Client: My target is a DUF3846 domain-containing protein from Desulfosporosinus: MRVLVREPINQPLQLKEIEGAFEDFQEIVGESIEIVPITDNIVCICNEKGESQELGRNFYDDRLGWIMGTCVFTAAKNSEFDSLTDQQIGYISEYIGFPVV

The starting binder is an antibody Fv: VH: EVQLVQSGAEVKKPGASVKVSCKASGYTGQLIVFHWVRQAPGQGLEWIGGIDHFLRQTKYRQKFQGRVTMTADTSTSTVYMELSSLRSEDTAVYYCARMGIFFFFTPNKEEKEVWGQGTLVTVSS VL: DVQVTQSPSSLSASVGDRVTITCRSSQSLTSSSRLSYFSWYLHKPGKAPQLLIYEASNRASGVPDRFSGSGSGTDFTLTISSLQPEDFATYYCMQQYSYRLTFGQGTKVEIK

A model of the two together, with the target as the first chain:
Amino acid sequence: MRVLVREPINQPLQLKEIEGAFEDFQEIVGESIEIVPITDNIVCICNEKGESQELGRNFYDDRLGWIMGTCVFTAAKNSEFDSLTDQQIGYISEYIGFPVV
Amino acid sequence: EVQLVQSGAEVKKPGASVKVSCKASGYTGQLIVFHWVRQAPGQGLEWIGGIDHFLRQTKYRQKFQGRVTMTADTSTSTVYMELSSLRSEDTAVYYCARMGIFFFFTPNKEEKEVWGQGTLVTVSS
Amino acid sequence: DVQVTQSPSSLSASVGDRVTITCRSSQSLTSSSRLSYFSWYLHKPGKAPQLLIYEASNRASGVPDRFSGSGSGTDFTLTISSLQPEDFATYYCMQQYSYRLTFGQGTKVEIK
């Protein structure tokens, strides 16, 4: 599935393909993961313990405050993770304010 | 269709524990959060907590922290809520519900909210 | 915790009446993406709660058109345009903005 990975602190969004298993997200963001809804069909997967592990700031969420560490953006549909569409990729790039590479 | 079927009514003494089950049928997705809500006689609806199957996480209302444990058995599609150190004010009907796919989301337009039938727990001397 | 407070606590009405119930939140329930994490429920004794309105204004499947929700931010309203015999129940607002759900204290709608 197509996802966007963003490392903290002024990094671009990286388009990647992953299988989308729980372990795939753990490898990218850390052992303890959390899911933050961005829109009704876009979510951000991040490290639940990012602040206590002193990971760098990624972006601000008005519900959780700063999202810390590397995060993954993906679609969510029908109770499943799904590939980001081109429209969703564009939305995320605008929302974060950084380009896709 | 998703259906939630709860275990039968329970009568307990103060200080005991109760474990209520909620069996899901018709569930096919990996992203699901089950919530537990109760209503004591003459009272309103009160959220107890929930369990996120994908995150392998539980979140509890602070007043129940330390007394409640929520677990899941994916092989039987069953979630459980255990409440310990029971008091008479814990007498209530306990509901399980699927209210959405994430703790932070309301149900989206493609996922129907589903409630169990309720389980009466009576705590009396 | 985010608190939600309903008004009124109870009301008496006749079939055909227009009923308005309000709910106020201790903080905004509307995100920067304009999603409102706010719902209305109907509850009758001996039955499970029934979702009426989600995301502040969307009717759940099978909910009659006489039910409407409005509002954003901290102030939300449920309106029943013409009360029917089956609408005598207790109504709850609920917030889901944080992971901790909070129900209002309820509004009992009784037959006059």

How does it sit?

Consultant: Every structure and binding effect here is a computed prediction, not a measurement. Numbering is sequential along the heavy chain (HC), light chain (LC) and target. HC Gln30 and Leu31 make backbone hydrogen bonds to target Ser79, HC Phe54 and Leu55 cover a hydrophobic patch around target Phe22 and Ile35, and the LC meets target Asp62 and Arg63.

Client: HC Leu31 lies against target Ser79, Glu80 and Phe81, while HC Phe105 grazes target Pro37. Would HC L31Q and F105M disrupt binding?

Consultant: Yes, predicted binding is disrupted, and no reliable pose emerges. Losing leucine's nonpolar packing is a plausible cause, though neither swap is isolated.

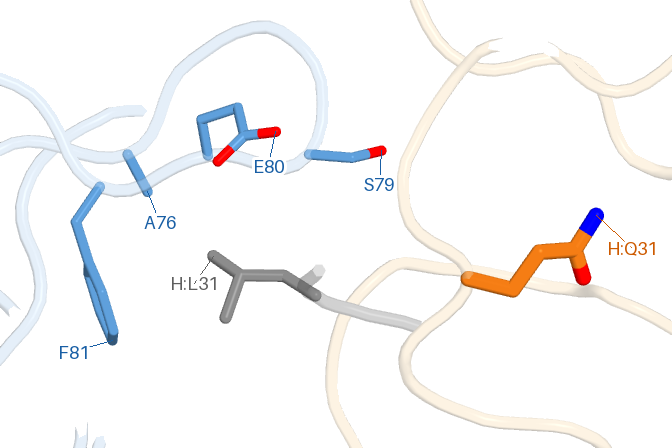
HC L31Q overlaid on the earlier pose near target Ser79 and Phe81, with the old side chain gray, the new orange and target residues blue. These views use one predicted model apiece and draw its polar contacts as dashes; only those that persist from model to model count as bonds in the text.

Client: LC Tyr37 and Tyr97 rest on target Arg63, and LC Ser31 brushes target Asp62. Is binding impaired by HC F105Y with LC S31I, Y37W and Y97R?

Consultant: Yes, it's predicted to be impaired. The placement is uncertain, but an arginine beside target Arg63 could be repelled.

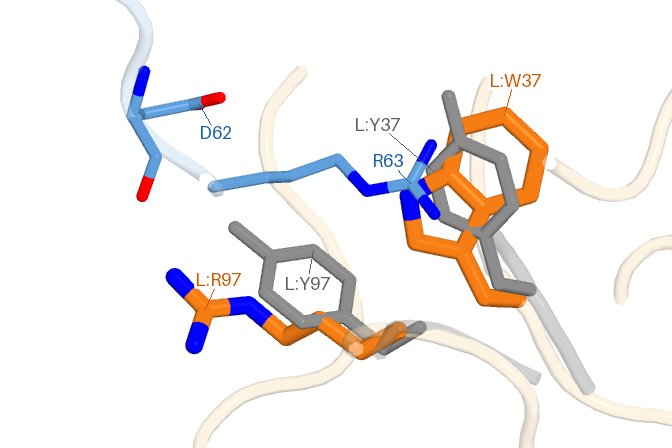
LC Y37W and Y97R overlaid on the earlier pose near target Asp62 and Arg63.

Client: HC Gln57 hydrogen-bonds to target Ile33 and Glu48, HC Ile101 touches target Ser79, and HC Phe104 covers target Pro37, Arg63 and Leu64. Do HC Q57M, I101W, F104D and E110S improve binding?

Consultant: No, modelled binding worsens, with no dependable pose. Giving up glutamine's hydrogen bonds or putting a charge against nonpolar surface might contribute.

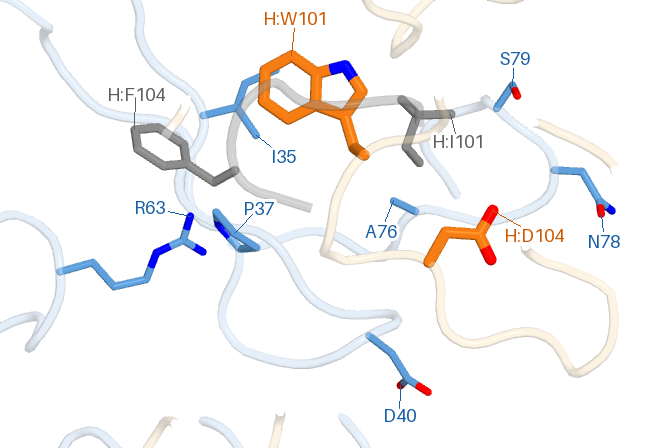
HC F104D and I101W overlaid on the earlier pose near target Pro37, Arg63 and Ser79.

Client: Imagine changing only HC R56V, F105Y and E111H, plus LC Y37Q. HC Arg56 forms a salt bridge with target Glu23, and HC Glu111 hydrogen-bonds to target Ser79. How would affinity compare with the running best?

Consultant: Expected affinity is lower. Several contacts are at stake and the geometry is unresolved, so the cause stays open.

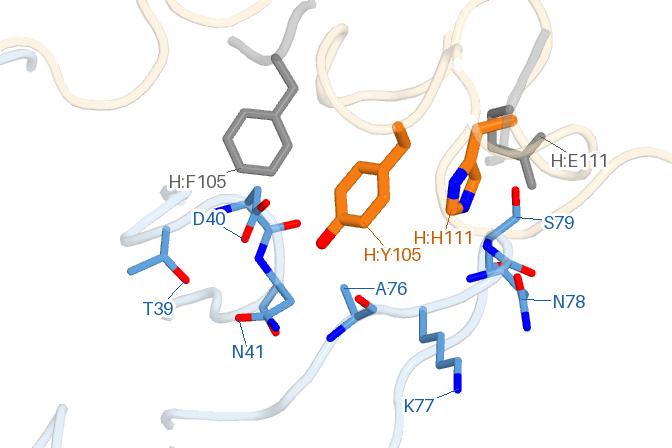
HC F105Y and E111H overlaid on the earlier pose near target Asp40 and Ser79.

Client: What happens to binding with HC Q57N and F105L, replacing that hydrogen-bonding glutamine and the ring grazing target Pro37?

Consultant: Predicted binding stays about level, so the start remains the running best. HC Asn57 keeps the bond to target Ile33's backbone but loses target Glu48, and HC Leu105 makes no lasting contact. The Glu48 bond may be dispensable.

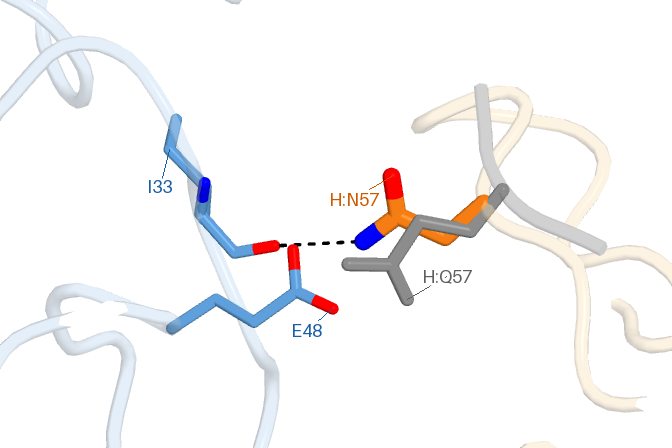
HC Q57N beside target Ile33 and Glu48.

Client: HC Phe54 nestles against target Phe22, Phe25, Ile35 and Phe81, and HC Lys109 skims target Asp40. Would HC F54M and K109Q disrupt binding?

Consultant: No, computed binding looks undisturbed, though neither swap is kept. The methionine only brushes target Phe22, while LC Leu35 gains contact with target Asp40. The contacts don't readily explain why losing so much packing is tolerated.

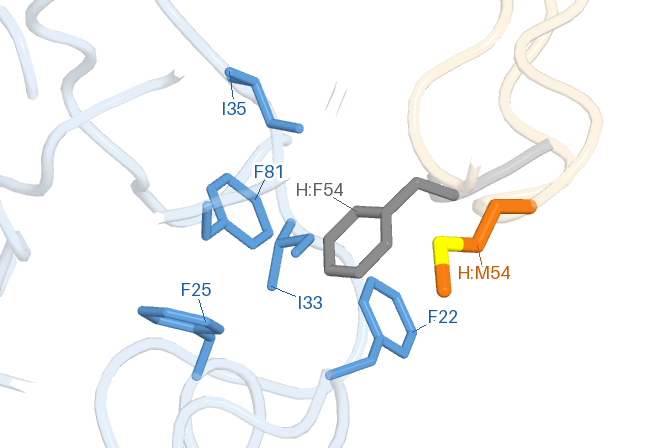
HC F54M beside target Phe22, Phe25, Ile35 and Phe81.

Client: Is binding impaired by HC L31D and F104L, where the old residues lean on target Phe81 and Pro37, respectively?

Consultant: Yes, the prediction is weaker binding, with no settled pose. Aspartate would replace nonpolar packing with a negative charge near target Glu80, a likely mismatch.

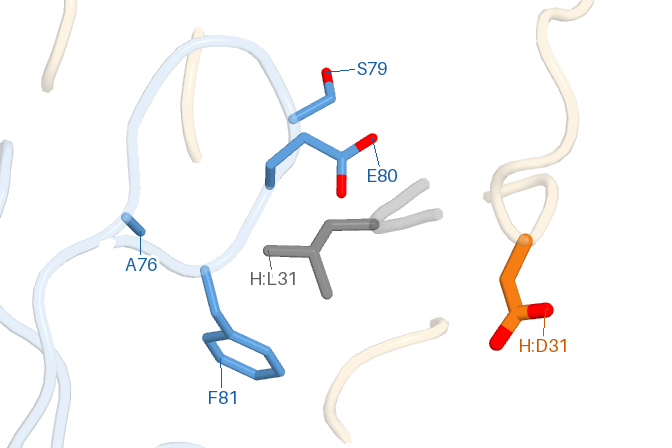
HC L31D overlaid on the earlier pose near target Glu80 and Phe81.

Client: Do HC G29N, L31F and K59E with LC Y37W improve binding? HC Gly29 lightly touches the target's Ser79 loop, and HC Lys59 just reaches target Glu34.

Consultant: No, they make predicted binding worse. Without a trustworthy pose, crowding at that loop and repulsion from target Glu34 are only possibilities.

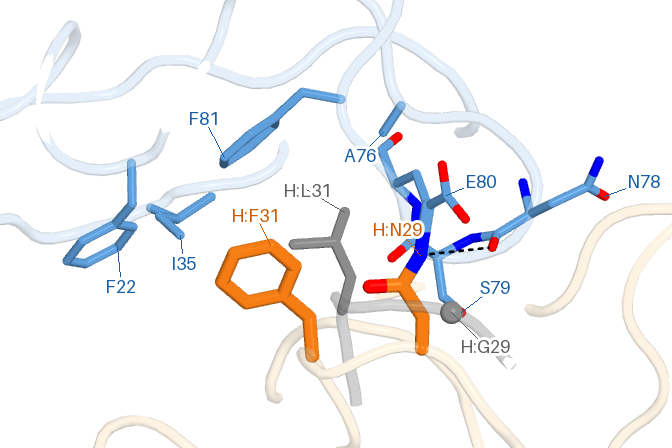
HC L31F and G29N near target Ser79, Glu80 and Phe81.

Client: Picture HC F54L, R56I and Q57K with LC Y97D. The old HC residues contact target Phe22, Glu23 and Ile33, and LC Tyr97 hydrogen-bonds to target Asp62 and Arg63. How would affinity compare?

Consultant: It's predicted to be lower, and the arrangement is unclear. Changing aromatic packing and polar contacts together may remove too much support.

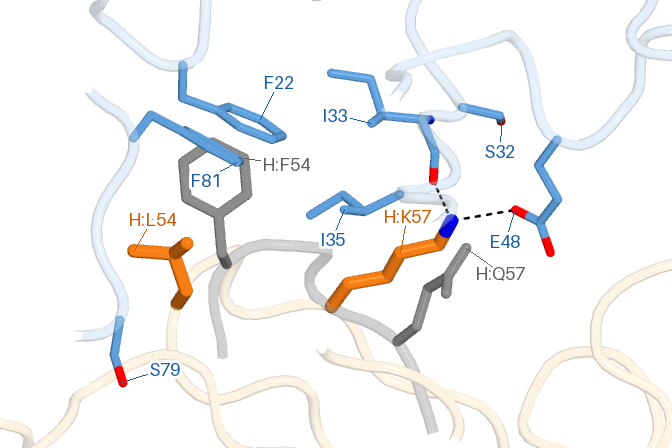
HC F54L and Q57K near target Phe22, Ile33 and Glu48.

Client: What happens with HC Q30S, L31W, R56M and F104M? The first two positions hold the target's Ser79 loop, and the others meet target Glu23 and Pro37.

Consultant: Binding likely goes down in the prediction, which offers no firm pose. Tryptophan may be too bulky for leucine's place, but any of the swaps could contribute.

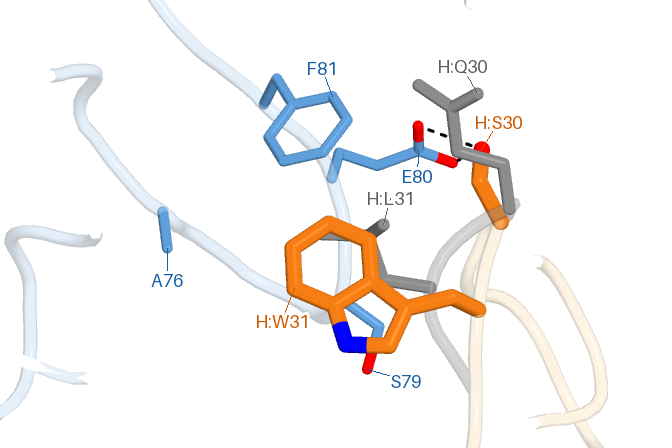
HC L31W and Q30S near target Ser79, Glu80 and Phe81.

Client: HC Leu31 and Ile101 both press against target Ser79. Would HC L31H and I101W disrupt binding?

Consultant: Yes, disruption is expected. The binder can't be placed confidently, but that loop may suit aliphatic side chains better than these rings.

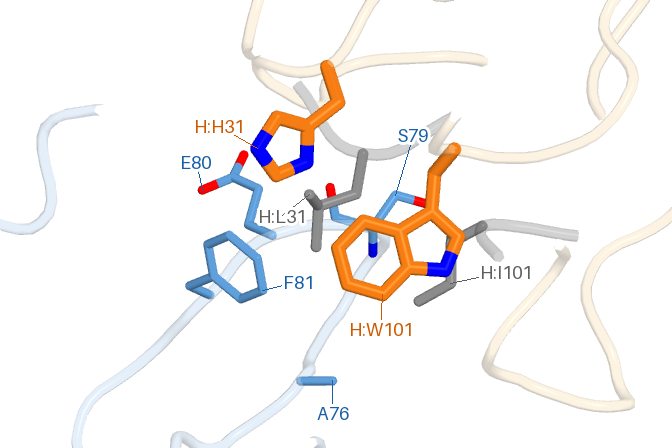
HC L31H and I101W near target Ala76 and Ser79.

Client: Is binding impaired by HC G29Y, R56Y, F104Y and F105R? The old arginine pairs with target Glu23, and HC Phe104 leans on target Arg63; the other two make only glancing contact.

Consultant: Yes, modelled binding is impaired, with no convincing pose. The salt bridge would go, but the contacts can't identify a cause.

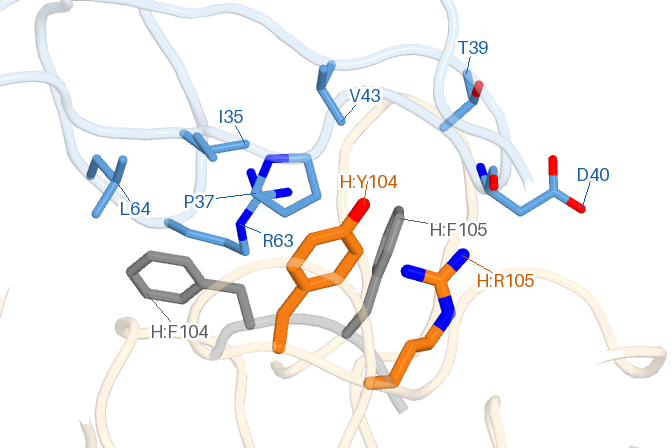
HC F104Y and F105R near target Pro37, Asp40 and Arg63.

Client: Do HC T28L, L55F and F104L with LC S32Y improve binding? HC Thr28 grazes target Glu80, HC Leu55 lies along target Ile33 to Ile35, and LC Ser32's backbone bonds to target Asp62.

Consultant: Yes, predicted binding improves greatly, and all four swaps enter the running best. The pose shifts, and HC Phe55 reaches target Phe22, Phe25, Ile33, Ile35 and Phe81. HC Leu104 meets target Asp40, LC Tyr32 keeps the backbone bond and adds target Tyr95, and HC Leu28 has no steady partner. HC Tyr27 and Gln30 gain packing against target Glu80 and Phe81, respectively. The larger ring plausibly fills the aromatic patch better than leucine, though no swap earns the credit alone.

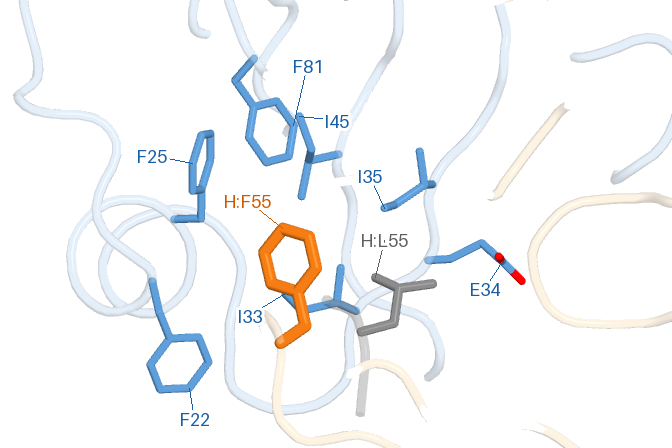
HC L55F among target Phe22, Phe25, Ile33, Ile35 and Phe81.

Client: Imagine this running best with HC Q30E, F105L, T106P and K112Y. HC Gln30 sits against target Glu80 and Phe81, while the others have no stable contact. How would affinity compare?

Consultant: Computed affinity is lower. The pose moves, adding contacts at target Asn78 and Ser79 but losing the salt bridge to target Glu23. HC Glu30 lies close to target Glu80, so like-charge repulsion may outweigh the gains.

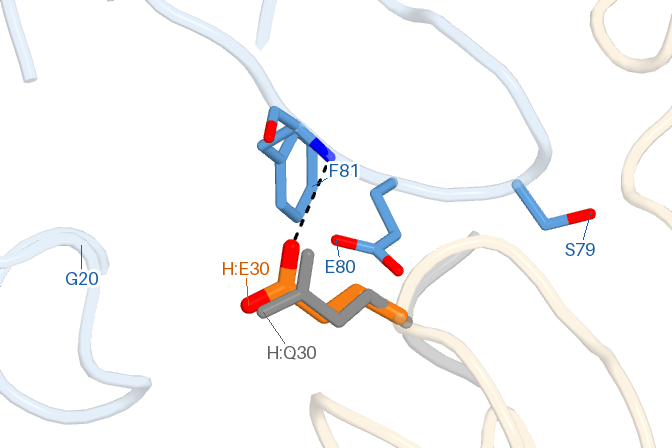
HC Q30E beside target Ser79, Glu80 and Phe81.

Client: What happens with HC F55W and Q57L plus LC Y32R and S98I? HC Phe55 occupies the hydrophobic patch, and the others hydrogen-bond to target Ile33, Asp62 and Glu34, respectively.

Consultant: Predicted binding goes down. Tryptophan touches the same residues and LC Arg32 keeps its backbone bond, but HC Phe54 loses some packing. Leucine and isoleucine lack side-chain hydrogen-bonding groups, so the missing bonds to target Ile33 and Glu34 may matter.

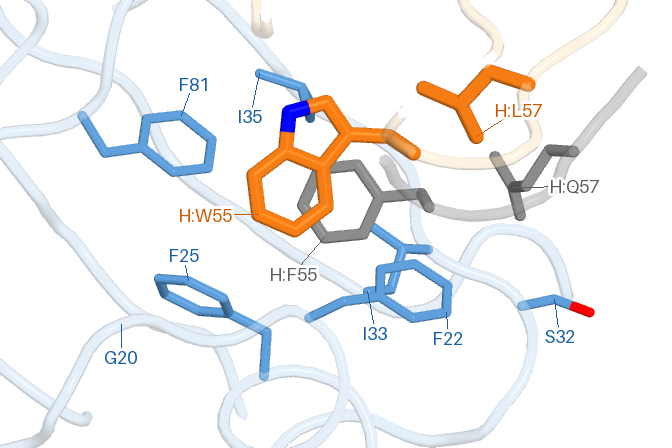
HC F55W and Q57L near target Phe22, Phe25 and Ile33.

Client: Would HC Y27H, K59Y and F102L with LC R100L disrupt binding? HC Tyr27 bonds to target Glu80, HC Lys59 pairs with target Glu48, HC Phe102 rests on target Pro37, and LC Arg100 has no regular target partner.

Consultant: Yes, severely, in the prediction. The pose shifts, histidine only skims the target, the salt bridge disappears, and HC Leu102 meets target Ile35 instead. Losing several anchors together probably explains the size of the drop.

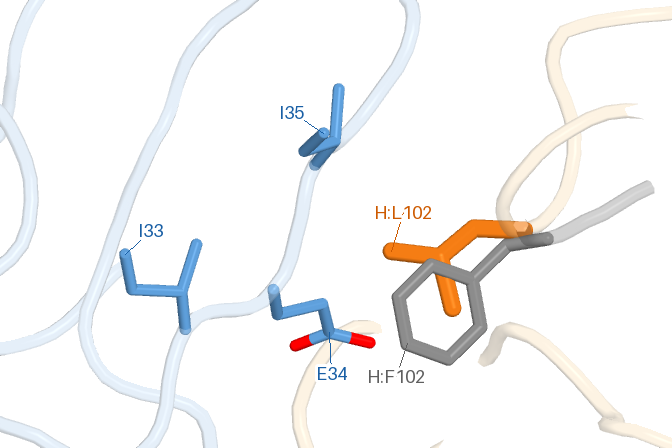
HC F102L near target Ile33, Glu34 and Ile35, with the old binder overlaid on the new pose.

Client: Is binding impaired by HC Q57T and LC L35G? The glutamine touches target Ile33 and bonds to its backbone, and the leucine contacts target Pro37, Thr39 and Asp40.

Consultant: Not at all; predicted binding is enhanced, and both swaps join the running best. Threonine keeps the hydrogen bond, while glycine makes no lasting contact. As the pose shifts, HC Phe55 reaches target Ile45 and LC Tyr37 regains target Arg63, although HC Arg56 loses its salt bridge. The smaller side chains may let the binder settle better, but their effects can't be separated.

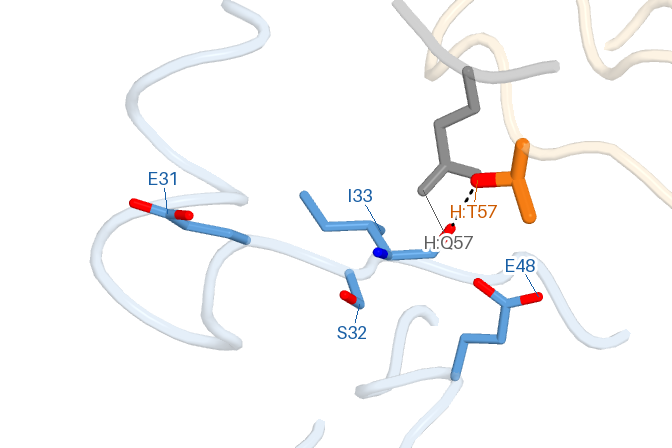
HC Q57T beside target Ser32, Ile33 and Glu48.

Client: Do HC G29F and F102L improve binding? HC Gly29 brushes target Ser79 and Glu80, and HC Phe102 now covers target Pro37 and Val43.

Consultant: No, expected binding is worse. HC Phe29 adds packing against that loop, but HC Leu102 loses steady contact, suggesting that leucine lacks the ring's reach.

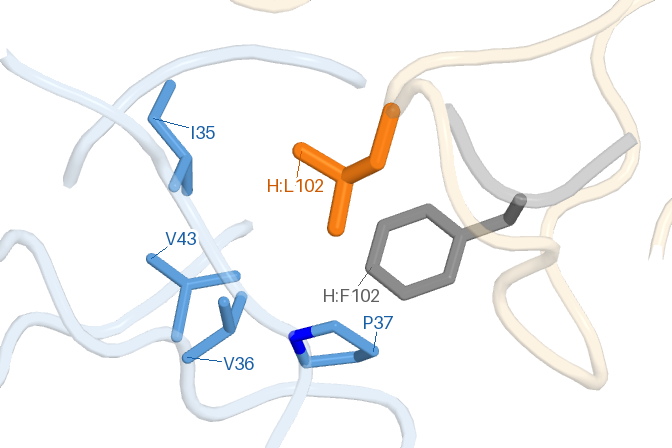
HC F102L near target Pro37 and Val43, with the old binder overlaid on the new pose.

Client: Which design comes out best overall?

Consultant: The one carrying HC T28L, L55F, Q57T and F104L with LC S32Y and L35G: VH: EVQLVQSGAEVKKPGASVKVSCKASGYLGQLIVFHWVRQAPGQGLEWIGGIDHFFRTTKYRQKFQGRVTMTADTSTSTVYMELSSLRSEDTAVYYCARMGIFFLFTPNKEEKEVWGQGTLVTVSS VL: DVQVTQSPSSLSASVGDRVTITCRSSQSLTSYSRGSYFSWYLHKPGKAPQLLIYEASNRASGVPDRFSGSGSGTDFTLTISSLQPEDFATYYCMQQYSYRLTFGQGTKVEIK

Its predicted binding is far better than the start's, with moderate confidence in the modelled interface.

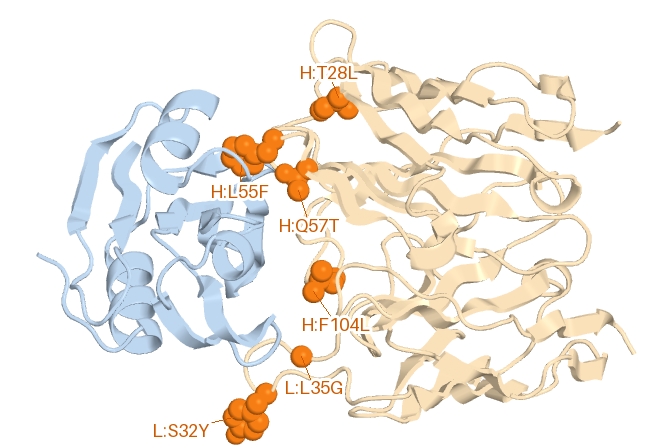
The whole final complex, with the target pale blue, the binder pale orange and side chains that differ from the start as orange spheres.

Client: What does this target want from a binder?

Consultant: The predictions favor aromatic packing on target Phe22, Phe25 and Phe81, supplied by HC Phe55 and Phe54, though methionine appears tolerable at HC 54 in the starting design. At the target's Ser79 loop they favor HC Tyr27, an uncharged HC Gln30 and an aliphatic HC Leu31. They also favor a small polar residue at HC 57 to bond with target Ile33's backbone, a positive HC Lys59 for target Glu34 and Glu48, HC Phe102 over target Pro37 and Val43, and LC Tyr37 and Tyr97 against target Arg63.

They disfavor acidic side chains near target Glu80, nonpolar ones at HC 57, leucine at HC 102 and every tried replacement of HC Leu31. Because the swaps always come in groups, each preference remains an inference.